# A nanobody against a DUF4911 protein from Bdellovibrionota

The target was a bacterial protein from the Bdellovibrionota that contains a DUF4911 domain, and the sequence used may represent just one domain of it.

Target sequence: MSATDYKTQLWHLVLRAPKEESAFIYFQLESNEGLAFYSTLDSSLNAEYRDIELHSPISLKPEVEQFLSYLESKISLERIVDEVIEDTAHIKGHQN

Starting nanobody (VHH, 122 residues): QVQLQESGGGLVQAGGSLRLSCAASGRTSSIALMGWFRQAPGKEREFVAAVSSSGSKTYNADSVKGRFTISRDNAKNTVSLQMNSLKPEDTAVYYCAALISGSSGGERSAYWGQGTQVTVSS

Here is the predicted structure of the unmutated complex.
Amino acid sequence: MSATDYKTQLWHLVLRAPKEESAFIYFQLESNEGLAFYSTLDSSLNAEYRDIELHSPISLKPEVEQFLSYLESKISLERIVDEVIEDTAHIKGHQN
Amino acid sequence: QVQLQESGGGLVQAGGSLRLSCAASGRTSSIALMGWFRQAPGKEREFVAAVSSSGSKTYNADSVKGRFTISRDNAKNTVSLQMNSLKPEDTAVYYCAALISGSSGGERSAYWGQGTQVTVSS
Repeated sequence: MSATDYKTQLWHLVLRAPKEESAFIYFQLESNEGLAFYSTLDSSLNAEYRDIELHSPISLKPEVEQFLSYLESKISLERIVDEVIEDTAHIKGHQN
Repeated sequence: QVQLQESGGGLVQAGGSLRLSCAASGRTSSIALMGWFRQAPGKEREFVAAVSSSGSKTYNADSVKGRFTISRDNAKNTVSLQMNSLKPEDTAVYYCAALISGSSGGERSAYWGQGTQVTVSS
């Protein structure tokens, strides 16, 4: 077995929150650099909510769960997508 | 771009108070949220408090609720953190942070100050 036989699995989440809470979510994501790649989905830009898409290596699931639990204690938050996918080399919304 | 400058740190006795200030300059009209994080030696950076651009929404970490009050003066692009009933556990470098809204989507960039030391002696 070679190292190239492994695939990196990603936790794919879409979080829905009231639009006024989205700045707080981004604030927390920026302070926890490396937990996830994230972006706001275009389909929610004119809504009273924001859908924030996250992709995180599955190896960070415990850290991401702690982060999500913290957010849920502070704001209204819904996980409208919660799935594990295979890393396909590029993740939408790559953050620099 | 946005630059942030903290002030107001220092040495204080347990039970005392301090008021930190953070002034923002540059392209400040896009700031969506401002707030404070802190980092003690050997510990990870911890969220303290934040306030929205309108001033209508505030957030506080559980560890400081009831003791710290964040406020924002939009005319001066300044955020302040009133810290009361200080404990030795509050000793840390306090960093001001600002989140800039993107025009087409979510908030994209955080800017950080250089930090101000708060030391609470027992």

The site was mostly helical. It comprised target residues E20, E21, A23, F24, Y26, F27, Q28, E30, S31, L45, Y70 and K74 in helices, Y38 and T40 in strands, and I75 in a loop. The nanobody approached it with both CDR and framework residues. Numbering is sequential along each chain and follows no antibody scheme.

All structures and outcomes here were computed rather than measured, with each effect resting on a structure prediction model's score for the interface. Every candidate carried one or more swaps in the nanobody and was compared with the parent sequence, the best design up to that point.

## 1. L99K

Predicted affinity decreased with L99K. The CDR3 leucine had rested against target A23, Y26 and F27, whereas the lysine variant could not be placed reliably on the target. A charged amine is costly to bury among nonpolar and aromatic side chains, which may explain the loss. Leucine stayed.

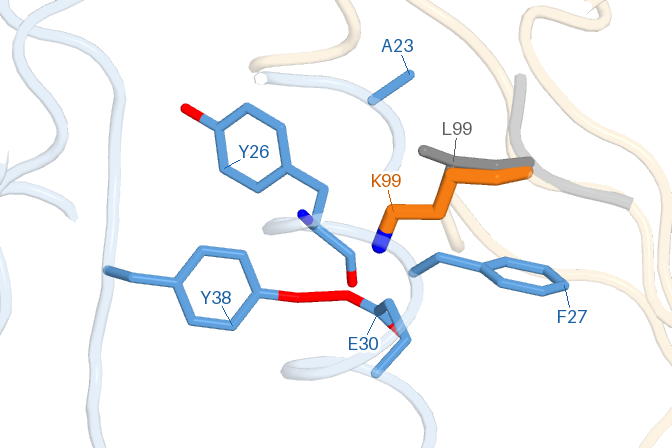
L99K overlaid on the parent's pose near target A23, Y26 and F27, with the old side chain in gray, the new one in orange and target residues in blue. These views use one predicted model apiece and draw its polar contacts as dashes; only those that persist from model to model count as bonds in the text.

## 2. G35M + A97L

The pair G35M + A97L was inferior by the score and was dropped. In the parent, G35 in CDR1 had grazed target F27, and A97 in CDR3 had lain against the same ring. The variant yielded no dependable binding geometry. Enlarging both residues may have crowded the space for F27, though neither swap could be blamed individually.

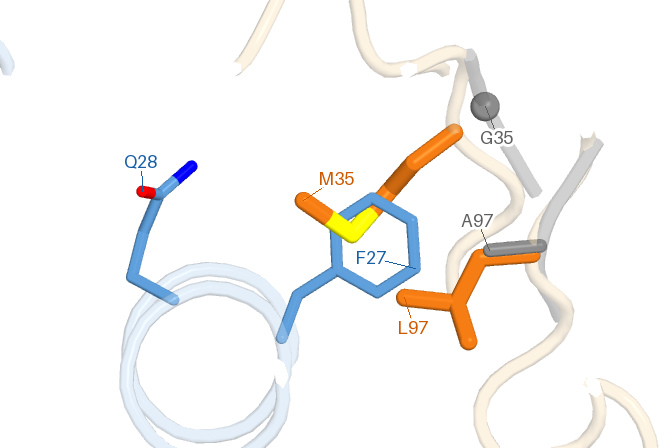
G35M + A97L overlaid on the parent's pose, with target F27 and Q28.

## 3. L33M

L33M increased predicted affinity and entered the parent sequence. Leucine at this CDR1 position had contacted target A23 and F27; methionine kept those contacts and also reached F24. Its unbranched, flexible side chain probably followed the surface between the phenylalanines more closely while remaining nonpolar.

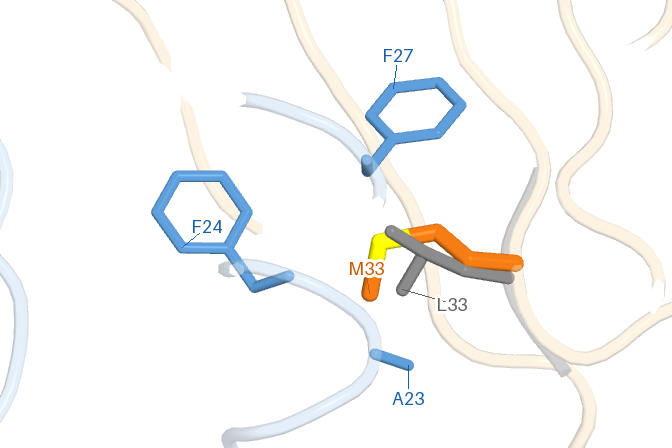
L33M beside target A23, F24 and F27.

## 4. R108H

With R108H, the candidate was superior by the score, and histidine was carried forward. Both the old and the new CDR3 residue lay against target Y26, so the contacts alone did not explain the gain. A compact, largely neutral ring may suit the tyrosine here better than a long, mobile cation.

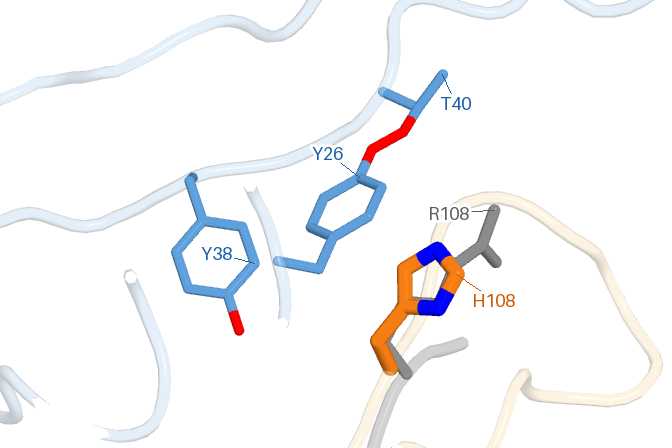
R108H with target Y26, Y38 and T40.

## 5. A97Y

A97Y left predicted affinity essentially unchanged. Alanine had contacted only target F27. Tyrosine extended this CDR3 contact to E30 and S31 and formed hydrogen bonds to the backbone of F27 and S31. The position evidently had room for a large residue, but the cost of accommodating it may have offset the new interactions. The parent kept alanine.

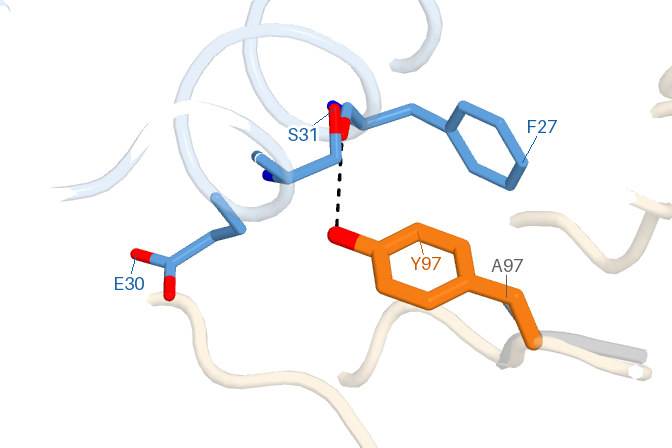
A97Y alongside target F27, E30 and S31.

## 6. L99F + S109E

Combining L99F + S109E produced a large decrease in predicted affinity, and neither was kept. Phenylalanine still met target Y26 and F27, but it exchanged leucine's contact with A23 for one with E30. Elsewhere in CDR3, S109 had brushed E30, while the glutamate found no consistent partner. A poorly fitting ring, repulsion between the carboxylates, or both could have been responsible.

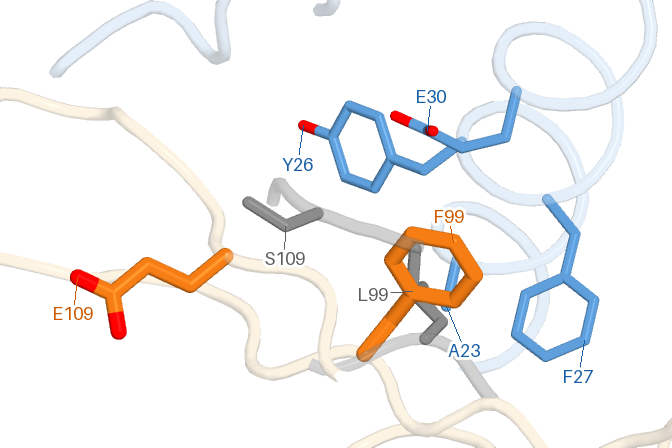
L99F + S109E near target A23, Y26, F27 and E30.

## 7. M33Y

M33Y was far inferior by the score, so methionine remained. It had nestled against target A23, F24 and F27, and with tyrosine in its place the model gave no trustworthy arrangement of the complex. A site that accepted leucine and preferred methionine probably could not accommodate a broad, rigid ring with a polar tip.

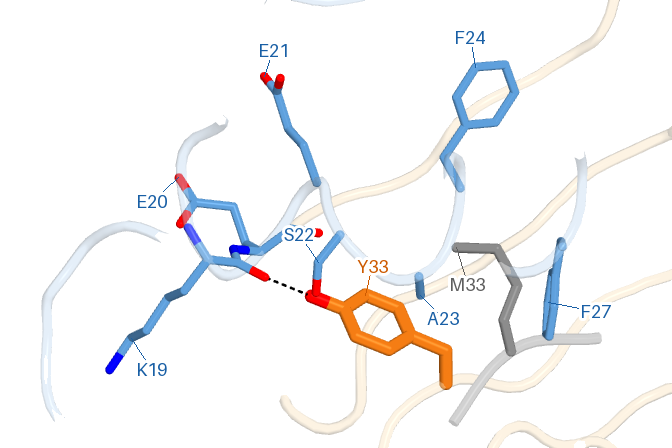
M33Y with the target stretch from K19 to F24, and F27.

## 8. A50Y + L99W

For A50Y + L99W, predicted affinity decreased sharply, and the pair was discarded. A50 in CDR2 and L99 in CDR3 had both bordered target F27, with the leucine also covering A23 and Y26. The variant's placement was too uncertain to assign new contacts. Excess bulk around F27 was a plausible cause, although the separate effects of the swaps were unknown.

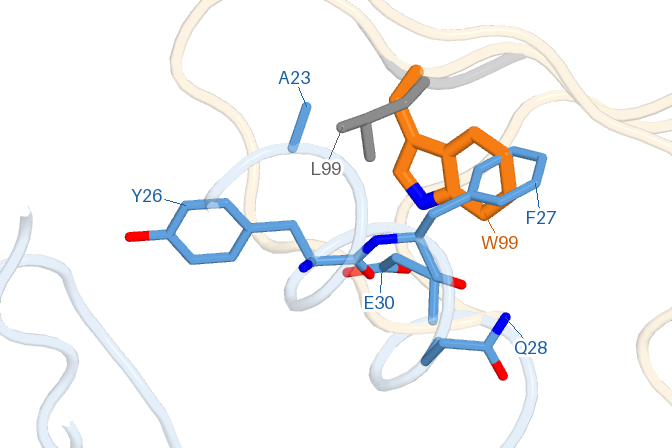
L99W overlaid on the parent's pose, near target A23, Y26 and F27.

## 9. L99H

The L99H candidate proved much inferior by the score and was set aside. Histidine contacted target A23, Y26 and F27 just as leucine had, but nanobody H108 lost its contact with Y26. Burying a polar ring on this hydrophobic patch may have been unfavorable and may have disturbed the rest of CDR3. Having the same neighbors did not guarantee an equally good fit.

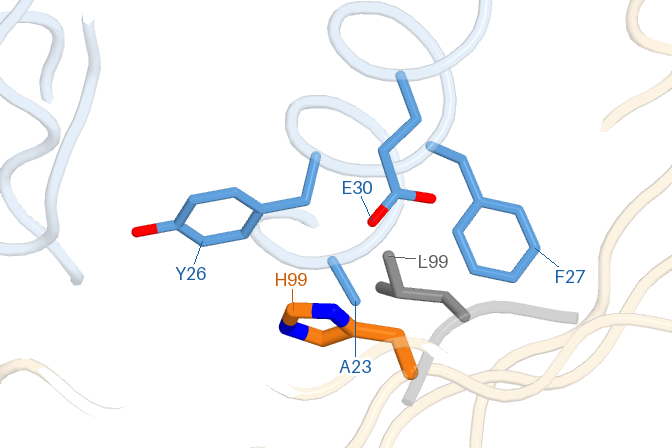
L99H among target A23, Y26, F27 and E30.

## 10. Y59F

After Y59F, predicted affinity was about the same, and tyrosine was retained. Either ring at this CDR2 position lay against target F24 and I75. The tyrosine had formed a hydrogen bond with target E21 in the starting design, but that bond was absent from the current parent. In this background, the hydroxyl appeared to contribute little.

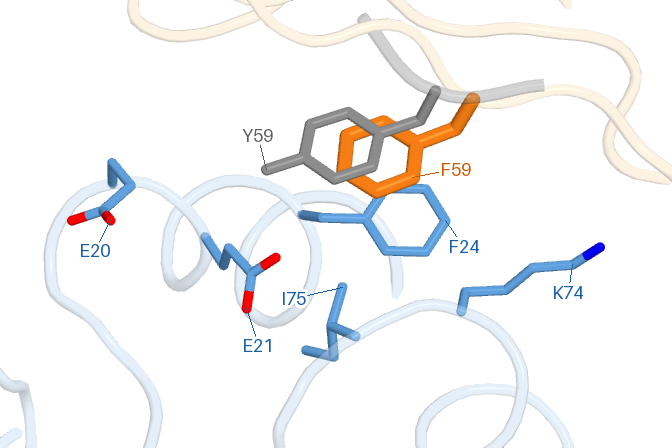
Y59F near target E21, F24, K74 and I75.

## 11. A110P

A110P caused a steep decrease in predicted affinity and was not adopted. Proline preserved alanine's contact with target E30, and nanobody K57 regained a salt bridge to target E21 seen in the starting design. These contacts did not account for the loss. Proline restricts the backbone and lacks an amide hydrogen, so it may have strained the end of CDR3.

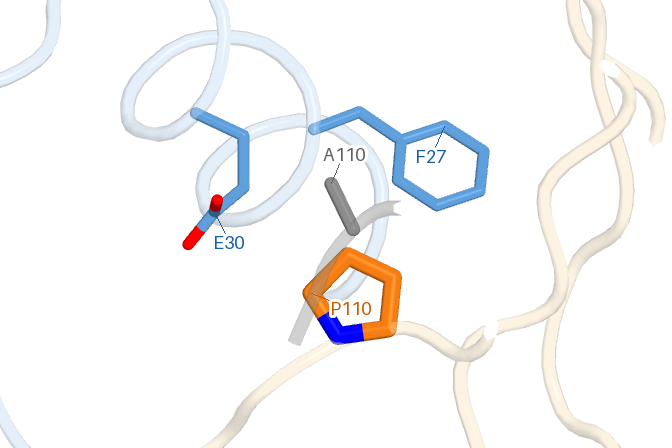
A110P next to target F27 and E30.

## 12. Y59T + A98S

Together, Y59T + A98S were markedly inferior by the score, and the parent stood. Y59 had covered target F24 and I75, while A98 in CDR3 had only skimmed F27. No reliable complex emerged for the variant. Threonine was probably too short to replace the aromatic ring, but a contribution from the serine could not be excluded.

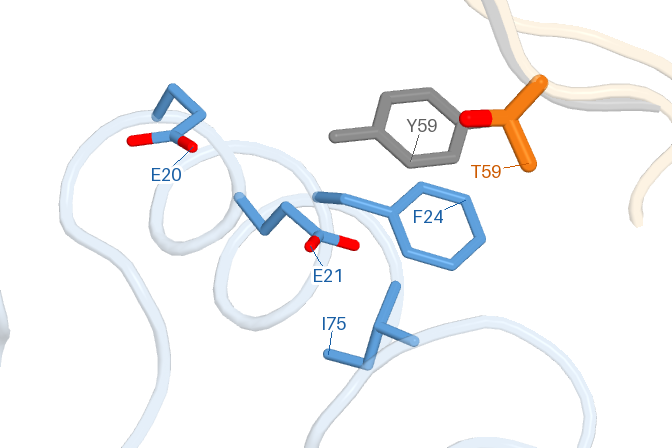
Y59T overlaid on the parent's pose, with target E21, F24 and I75.

## 13. L99I + S109T

Predicted affinity decreased for L99I + S109T, and both were rejected. Isoleucine held on to target Y26 and F27 but no longer reached A23, and threonine lost serine's faint contact with E30. The salt bridge from nanobody K57 to target E21 reappeared without rescuing the candidate. Branching closer to the backbone may have spoiled the fit at position 99, although this pair did not isolate that effect.

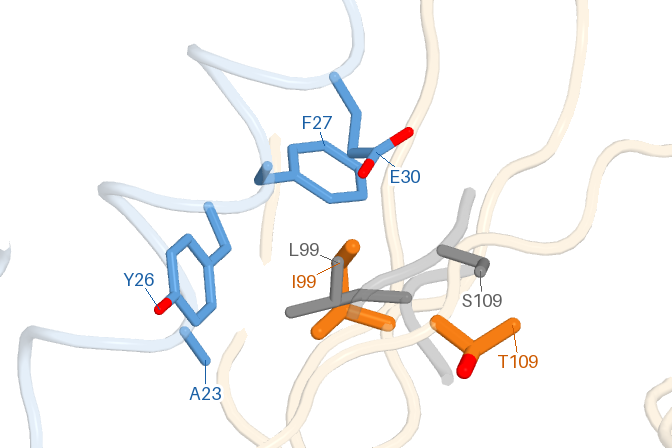
L99I + S109T with target A23, Y26, F27 and E30.

## 14. H108V

H108V was inferior by the score, leaving histidine in place. Valine maintained the contact with target Y26 and added one with Y38 on a strand, so lost contacts were not the explanation. Since histidine had also outperformed arginine, its flat ring may have been a particularly good match for Y26.

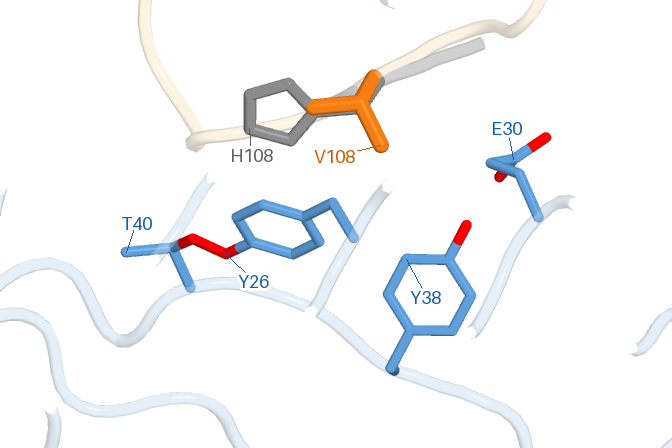
H108V near target Y26, Y38 and T40.

## 15. S109K

S109K made no appreciable difference to predicted affinity, and serine stayed. Like serine, lysine made only glancing contact with target E30, and no salt bridge formed despite their opposite charges. This CDR3 position probably lay too near the exposed rim for the added charge to help.

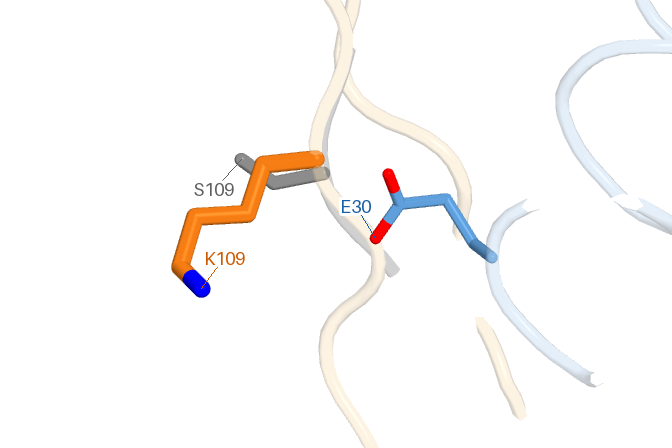
S109K and target E30.

## 16. L99S

With L99S, predicted affinity decreased greatly, and the swap was discarded. Serine remained against target F27 but gave up A23 and Y26. Polar interactions appeared elsewhere: nanobody R45 formed a hydrogen bond to the backbone of target S31, while nanobody K57 and Y59 engaged target E21 through a salt bridge and a hydrogen bond, respectively. These apparently could not make up for the nonpolar surface that leucine had buried.

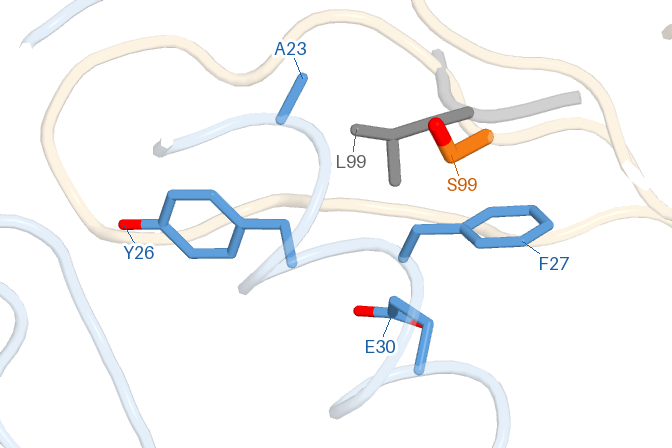
L99S with target A23, Y26, F27 and E30.

## 17. K57L + A110L

The double swap K57L + A110L was superior by the score and became the parent sequence. In CDR2, lysine had rested on target E21 without a salt bridge; leucine contacted both E20 and E21, presumably along their aliphatic portions. In CDR3, L110 extended alanine's contact with E30 to include F27 and S31. Broader nonpolar coverage at both ends of the helix was a plausible reason for the gain, but neither swap was tested alone.

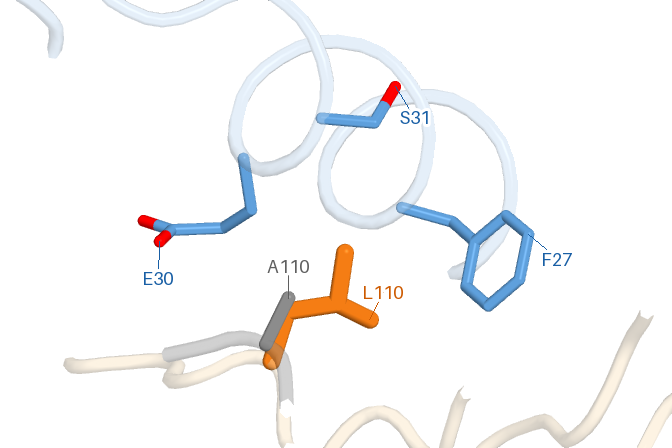
A110L against target F27, E30 and S31.

## 18. Y59F

In the new parent, Y59F led to a large decrease in predicted affinity and was not kept. Tyrosine had still lain against target F24 and I75, but the phenylalanine variant could not be positioned with confidence. The parent's contacts did not reveal why the hydroxyl now mattered. Because the same swap had been neutral in candidate 10, its effect appeared to depend on the background, perhaps on the nearby L57.

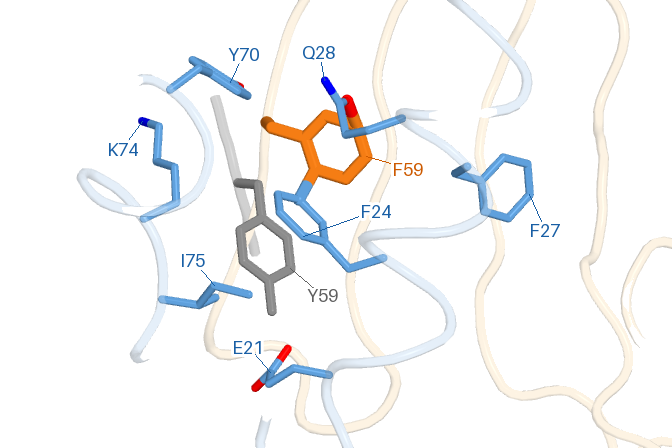
Y59F among target E21, F24, K74 and I75.

## 19. L110Y

L110Y was far inferior by the score, and leucine was retained. Tyrosine kept the contacts with target F27 and E30 and formed a hydrogen bond to the F27 backbone, but it lost the contact with S31. The larger, rigid side chain probably fitted this part of the helix less well, and the hydrogen bond did not compensate.

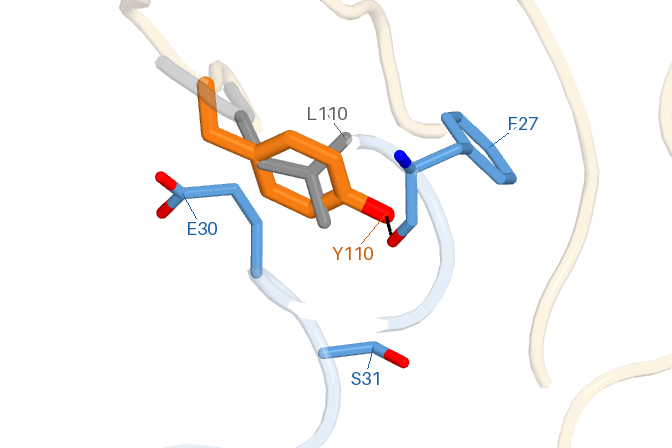
L110Y beside target F27, E30 and S31.

## What the predictions favor at this site

The best design overall was candidate 17, which carried L33M + K57L + R108H + A110L. It was far superior to the starting nanobody by the score, although confidence in its predicted interface was only moderate.

Final sequence: QVQLQESGGGLVQAGGSLRLSCAASGRTSSIAMMGWFRQAPGKEREFVAAVSSSGSLTYNADSVKGRFTISRDNAKNTVSLQMNSLKPEDTAVYYCAALISGSSGGEHSLYWGQGTQVTVSS

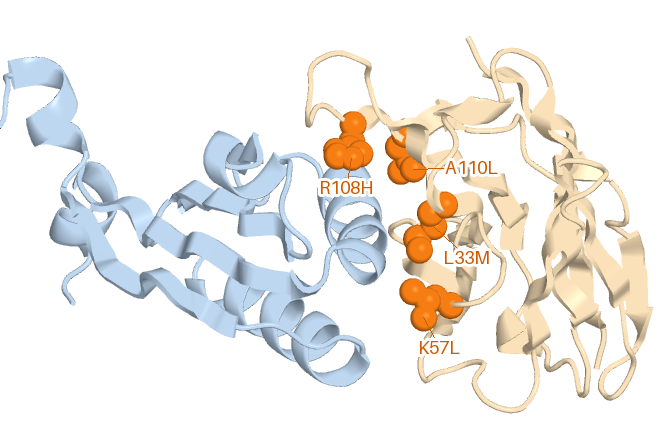
The whole final complex, with the target in pale blue, the nanobody in pale orange and the side chains that differ from the start as orange spheres.

The predictions favored a close, largely nonpolar enclosure of target F27, formed by nanobody M33, F37, F47, A50, A97, L99 and L110. Flexible methionine suited position 33, where it also reached target A23 and F24. Leucine at 99, spanning A23, Y26 and F27, fared better than every alternative tried alone or in a pair. Leucine at 110 and leucine at 57, beside target E20 and E21, were favored as a combination.

Around that core, the predictions preferred histidine at 108 against target Y26 and tyrosine at 59 against F24 and I75. The framework supplied further modelled contacts that no swap tested: F47 met target F24 and Y70, F37 and W112 met S31, and N60 and D62 held K74 through a backbone hydrogen bond and a salt bridge, respectively.

The choices to avoid, by these predictions, were charged or polar residues at 99, tyrosine at 33 or 110, proline at 110, and removal of the Y59 hydroxyl in the final background. Paired enlargements around target F27 also fared poorly, although tyrosine alone was tolerated at 97. Added hydrogen bonds and salt bridges did not by themselves raise predicted affinity, and the computed preference was for side chains whose size and shape matched the target's aromatic helix face.